The target is a DUF3592 domain-containing protein from Granulicella.

Target sequence: MNQPRIRCMSFLFGGISKAMRRRKREQKLAAAVQWPTATAKLLKGVLVDKDELAEGTLAQDRQIEFPYYFSLEEGFFSGYVRSTACSEGEARRLEKQVPEGTEVTVRYNPANPDEGCVLVRDNPGLMFGVWEG

Starting minibinder sequence: MSKPEKVFPEILYELRIALREVDREKIPEFFKALREGIKKGLSPDEILEELKKVIGDKFNEELERLVRLYVEVVYNQ

Backbone model:
């Protein structure tokens, strides 16, 4: 019922949440340069709304997101990689052009290999711009 | 012995899609809890309880179905 106060609190927590997400992303990326690498395989891409931390114009309000998987001695692990912000048309084009099984170099946290990321520096020939997130 | 990687990647894909609304920072902990539960030999119900602790109210019937399927595939390898 007290919607204005709740929405004011949500707005404030949304701004704090975004700043915390940005800080955590930056910390993860700084740590990831020290993580081991593995070769992962992309699964089918999914069109998604642009992450609030990804820069883009109003027309670039989408990303393509590819889940990936890889093997280590202890089993299978997974993650995802997103393109840079793009239009829906650009995203659908990439979805068609990037086949399942496309290989990508991933960094994984050895303490939990399901925590990972894909760095631009590790993937110079990848068919799409990587949003490091 | 085991089904090819094809079956496992498809279930993994479905799980990743079903987790899209979950806070991305919690997803690695979700998979870690799933893997640890399986390693301990927990029942599917026990694993589901551990996963609910990780993602709380974002847990739903789709995730439950996929987790049960994943655990069954792994235990029957």
């Amino acid at each position: 019922m007290n919607q204005p106060r709740i929405r004011c609190m949500s707005f404030l927590f949304g701004g704090i949440s975004k700043a915390m997400r940005r800080r955590k992303r930056e910390q993860k990326l700084a740590a990831a340069v020290q993580w081991p690498t593995a070769t992962a395989k992309l699964l089918k891409g999914v069109l998604v709304d642009k992450d609030e931390l990804a820069e883009g114009t109003l027309a670039q309000d989408r990303q393509i997101e590819f889940p990936y998987y890889f093997s280590l001695e202890e089993g299978f692990f997974s993650g995802y990689v997103r393109s840079t912000a793009c239009s829906e048309g650009e995203a659908r084009r990439l979805e068609k052009q990037v086949p399942e099984g496309t290989e990508v170099t991933v960094r994984y946290n050895p303490a939990n290999p399901d925590e990972g990321c894909v760095l631009v520096r590790d993937n110079p020939g990848l068919m799409f711009g990587v949003w490091e997130g | 012995m085991s089904k090819p990687e094809k079956v496992f990647p498809e279930i993994l894909y479905e799980l990743r899609i079903a987790l899209r609304e979950v806070d991305r920072e919690k997803i690695p902990e979700f998979f870690k809890a799933l893997r640890e539960g399986i390693k301990k030999g927990l029942s599917p119900d026990e694993i589901l309880e551990e996963l609910k602790k990780v993602i709380g109210d974002k847990f739903n019937e789709e995730l439950e179905r996929l987790v049960r399927l994943y655990v069954e595939v792994v235990y029957n390898q």

All structures and outcomes here are a structural model's predictions, plausible but not verified by measurement.

What happens when the binder's leucine 12 is mutated to glutamine and arginine 20 to leucine? Predicted binding is much weaker, so the starting design remains the current lead. Leu12, in the first helix, rests against the target's Tyr69 and Ser78. Gln12 hydrogen-bonds to Ser78 but leaves Tyr69, while Leu20 puts a nonpolar side chain against the target's acidic Glu65. Either exchange could be costly.

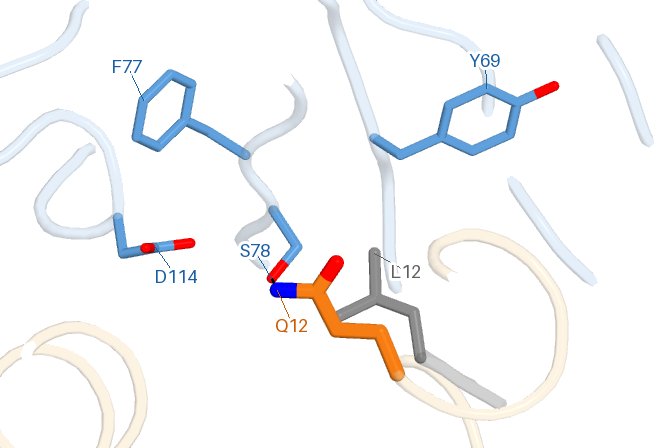
Leucine 12 to glutamine near the target's Tyr69 and Ser78, with the old side chain gray, the new one orange and target residues blue. The close-ups each come from a single predicted structure, whose polar contacts are dashed; the text counts only contacts that most of the models share.

How does the binder fare with arginine 16 to histidine and phenylalanine 31 to glutamine? By the model, it is far less likely to bind. Arg16 lies along the target's Pro67, Ser78 and Gly79, hydrogen-bonding to Ser78's backbone and side chain. The shorter histidine bonds to the target's Glu65 instead. In the second helix, Gln31 picks up a bond to Ser78, but the binder's Pro28 loses its backbone bond to the target's Asn112.

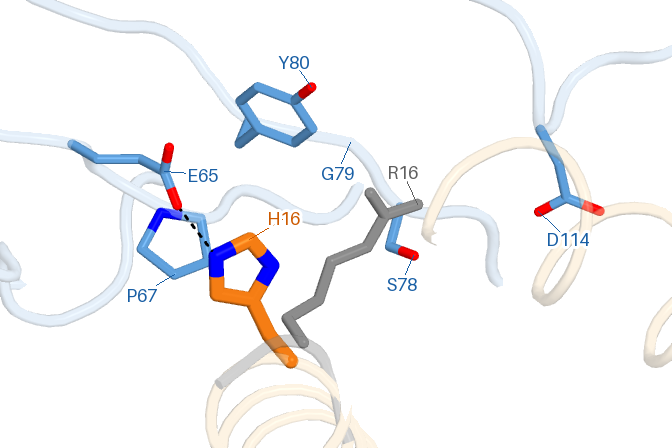
Arginine 16 to histidine, with the target's Glu65, Pro67 and Ser78.

What about arginine 16 to tyrosine, together with proline 28 to alanine? The pair is predicted to diminish binding sharply. Tyr16, like histidine, trades the target's Ser78 for Glu65, suggesting that neither ring replaces arginine's long, hydrogen-bonding side chain. Ala28 may contribute too: it still touches the target's Asp114 but loses Asn112 and Glu115.

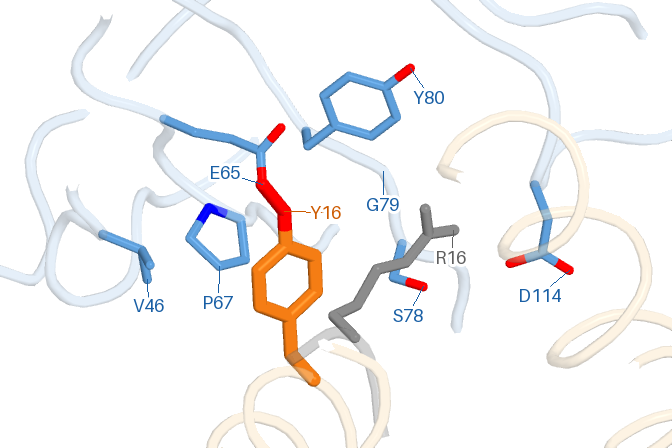
Arginine 16 to tyrosine, with the target's Glu65, Ser78 and Tyr80.

What does arginine 35 to leucine do on its own? Predicted binding is about the same, and the lead is unchanged. This second-helix position gives up a salt bridge with the target's Asp114 but still leans on its Phe77. The bridge appears dispensable, perhaps because the binder's Arg16 gains a bond to Asp114's backbone.

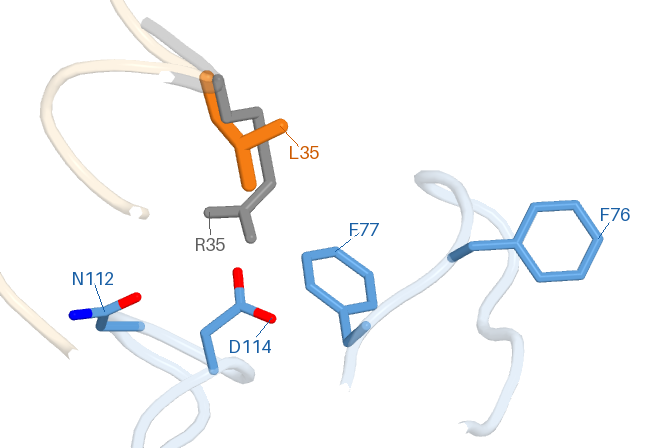
Arginine 35 to leucine beside the target's Phe77 and Asp114.

Do glutamate 5 to phenylalanine and isoleucine 17 to valine make a difference? Very little, by the model, and neither is kept. Glu5 only grazes the target's Phe76, and the new ring finds no lasting partner. The smaller Val17 draws back from the target's Val46, apparently at little cost.

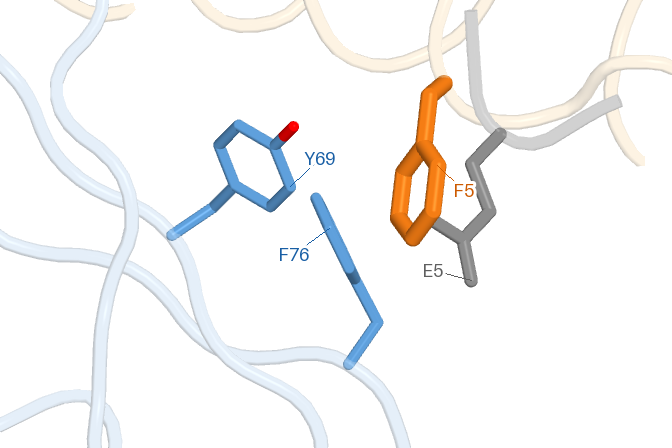
Glutamate 5 to phenylalanine, with the target's Tyr69 and Phe76.

What follows from arginine 35 to glutamine with glutamate 36 to lysine? This variant is predicted to bind more weakly and is set aside. Gln35 merely brushes the target's Phe76, Phe77 and Asp114, losing both the salt bridge and the packing that leucine preserved. Position 36 makes no lasting contact either way, though its charge reversal could also matter.

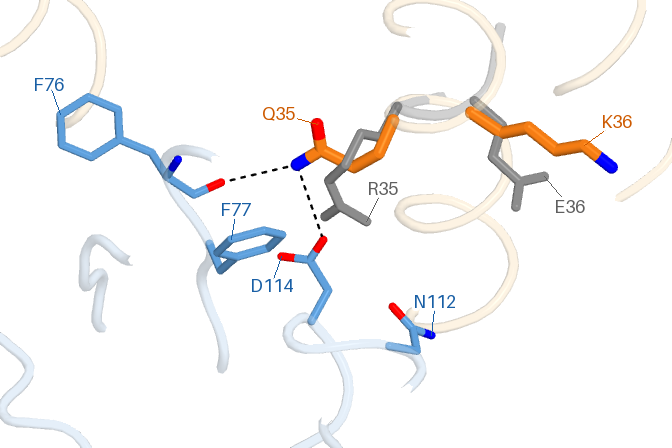
Arginine 35 to glutamine and glutamate 36 to lysine, near the target's Phe77 and Asp114.

How does the model respond to phenylalanine 8 to arginine and glutamate 29 to histidine? Binding is predicted to hold level, and the lead stays. Neither side chain at position 8 settles on the target, and both at position 29 only skim its Asn112.

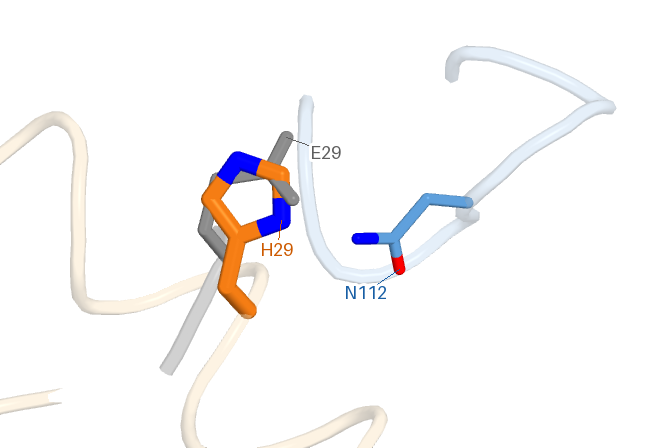
Glutamate 29 to histidine near the target's Asn112.

And if phenylalanine 8 goes to tyrosine while proline 28 goes to serine? The variant is much less likely to bind, by the model. Tyr8 reaches the target's Phe76. Ser28 keeps the backbone bond to the target's Asn112 and the contact with Glu115, but leaves Asp114. Proline's rigid ring may seat the second helix against this loop, although Tyr8 could share the blame.

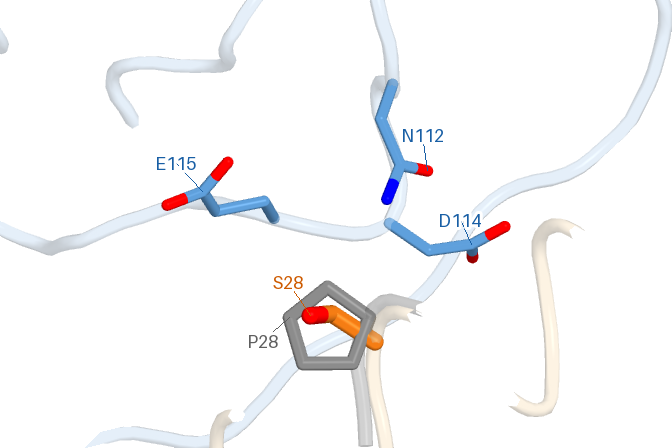
Proline 28 to serine, with the target's Asn112, Asp114 and Glu115.

What comes of phenylalanine 8 to glutamine plus phenylalanine 31 to tyrosine? Predicted binding is far weaker. Gln8 stays clear of the target, and Tyr31 lies against the target's Asp114 as phenylalanine does. The binder's Arg24 and Arg35 even gain hydrogen bonds, so the contacts do not explain the result. Tyrosine's hydroxyl may be poorly accommodated, but that is a guess.

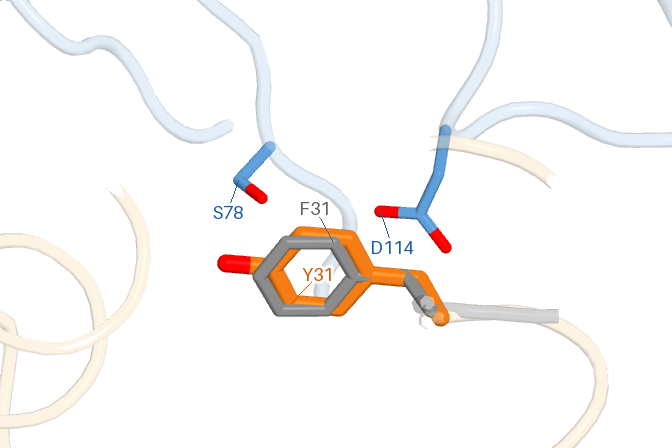
Phenylalanine 31 to tyrosine beside the target's Ser78 and Asp114.

What is the effect of phenylalanine 8 to methionine alone? It is predicted to boost binding, and this variant becomes the current lead. Met8 settles against the target's Phe76, where the original ring made no lasting contact. Tyr8 also reached Phe76, in a variant with much weaker predicted binding, so that contact is no guarantee. Methionine's flexible, nonpolar chain may simply fit more easily.

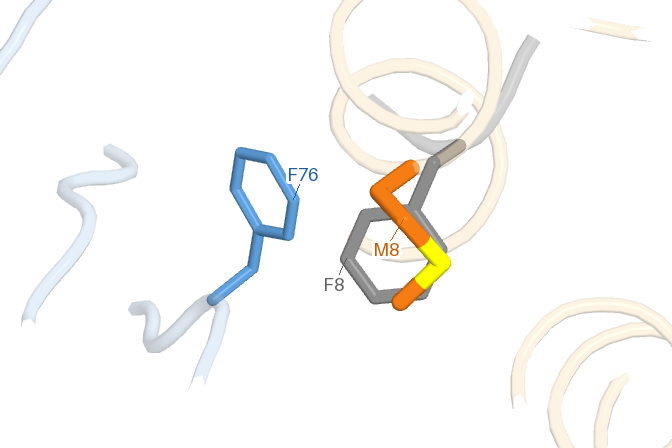
Phenylalanine 8 to methionine next to the target's Phe76.

With Met8 in place, what do isoleucine 27 to glutamate and arginine 35 to glutamine do? Predicted binding is stronger, and both mutations join the current lead. Gln35 now hydrogen-bonds to the target's Asp114 and Phe76 backbone while resting on Phe77. Glu27 just grazes the target's Tyr80, where isoleucine had no stable contact.

The binder also shifts: its Lys6 forms a salt bridge with the target's Glu100, its Pro9 gains the target's Leu43 and Phe76, and its Tyr13 leaves Leu43 and Lys44. Gln35 made only glancing contacts in the earlier variant, so its value probably depends on context, and neither mutation can take sole credit.

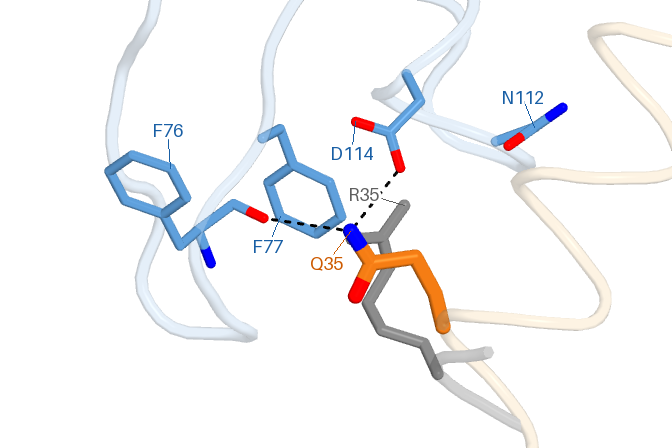
Arginine 35 to glutamine, with the target's Phe76, Phe77 and Asp114.

Does lysine 6 to arginine change anything? Predicted binding barely moves, so lysine stays. Arg6 keeps the salt bridge with the target's Glu100 and also lies against it, suggesting that either positive side chain serves.

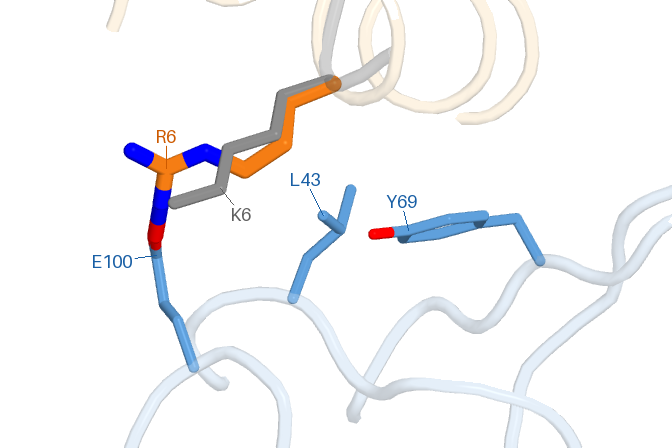
Lysine 6 to arginine near the target's Glu100.

Where do leucine 12 to histidine and lysine 32 to aspartate take the design? They are predicted to diminish binding greatly and are dropped. In the current lead, Leu12 rests on the target's Phe76 and Ser78. His12 abandons Phe76 and bonds to the target's Asp114, while the binder's Arg16 loses its salt bridge to Asp114 and a bond to Ser78. Histidine may be competing with that arginine. Asp32 still touches the target's Asn112 but brings negative charge to an acidic loop, another possible cost.

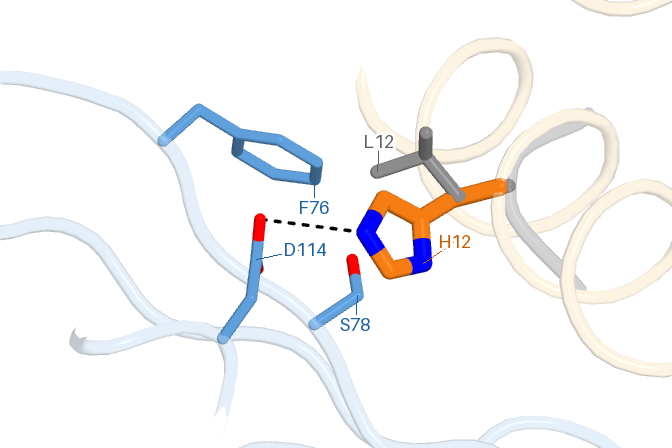
Leucine 12 to histidine, with the target's Phe76, Ser78 and Asp114.

What about glutamate 61 to aspartate? The model sees essentially no change in binding, and glutamate stays. The position is in the fourth helix, away from the target, and keeps its charge.

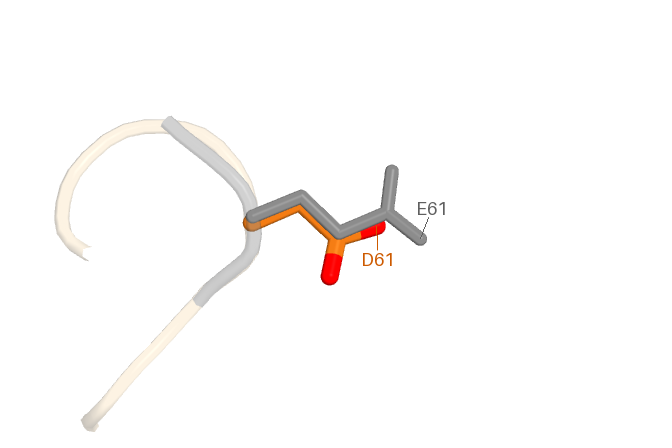
Glutamate 61 to aspartate, with no target residue close enough to draw.

How does lysine 6 to arginine do alongside lysine 52 to arginine? The variant is about as likely to bind, by the model, and is not adopted. Here Arg6 leans on the target's Tyr69 instead of pairing with Glu100, so that bridge seems optional. Position 52, in the third helix, stays off the interface.

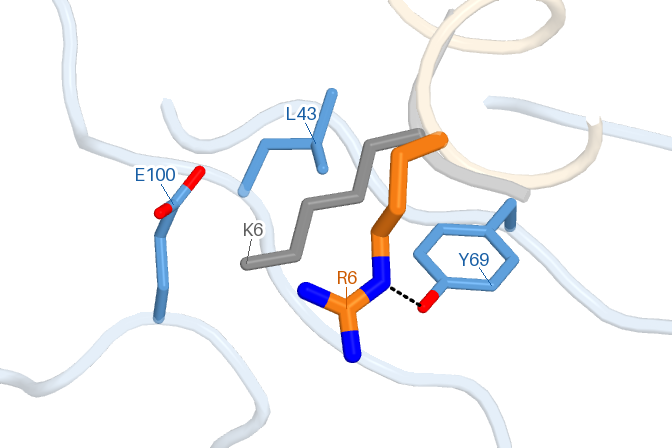
Lysine 6 to arginine, with the target's Tyr69 and Glu100.

What happens with serine 2 to proline? Predicted binding is much the same, so serine remains. Neither residue, in the loop at the binder's start, engages the target.

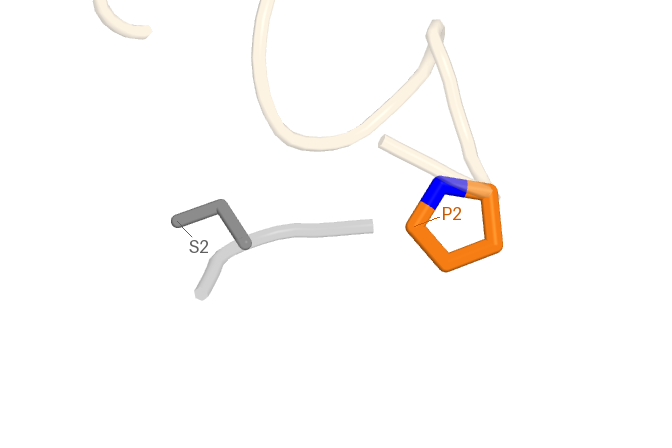
Serine 2 to proline, with the old binder laid onto the new pose and no target residue close enough to draw.

The best design overall carries phenylalanine 8 to methionine, isoleucine 27 to glutamate and arginine 35 to glutamine. Its predicted binding is far stronger than the starting design's, and the model is confident in its interface.

Final sequence: MSKPEKVMPEILYELRIALREVDREKEPEFFKALQEGIKKGLSPDEILEELKKVIGDKFNEELERLVRLYVEVVYNQ

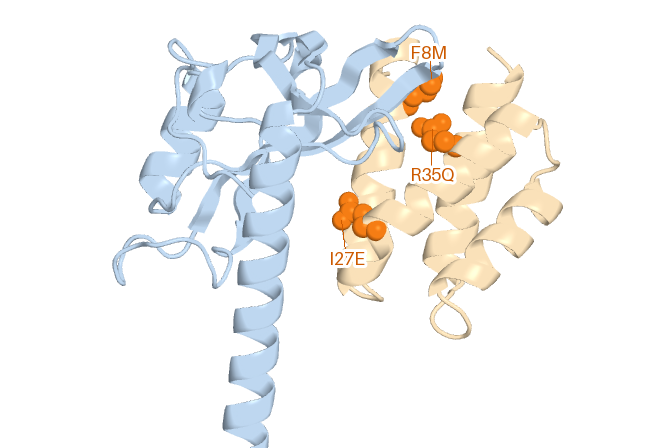
The final complex, with the target pale blue, the binder pale orange and side chains that differ from the start as orange spheres.

The predictions favor a binder whose first two helices carry the interface. On the first, they favor nonpolar Met8, Pro9 and Leu12 around the target's Phe76, and Arg16 reaching its Ser78 and Asp114. The binder's Tyr13 and Arg20 also engage the target's Glu65. On the second, they favor Pro28 and Phe31 against the target's loop from Asn112 to Glu115. With Glu27 present, they favor Gln35, whose amide bonds to the target's Phe76 backbone and Asp114.

The predictions argue against polar residues at binder position 12, rings at 16, and replacing Pro28 or Phe31, though each warning rests on paired mutations. Extra hydrogen bonds do not reliably strengthen predicted binding, and conservative changes away from the interface do little.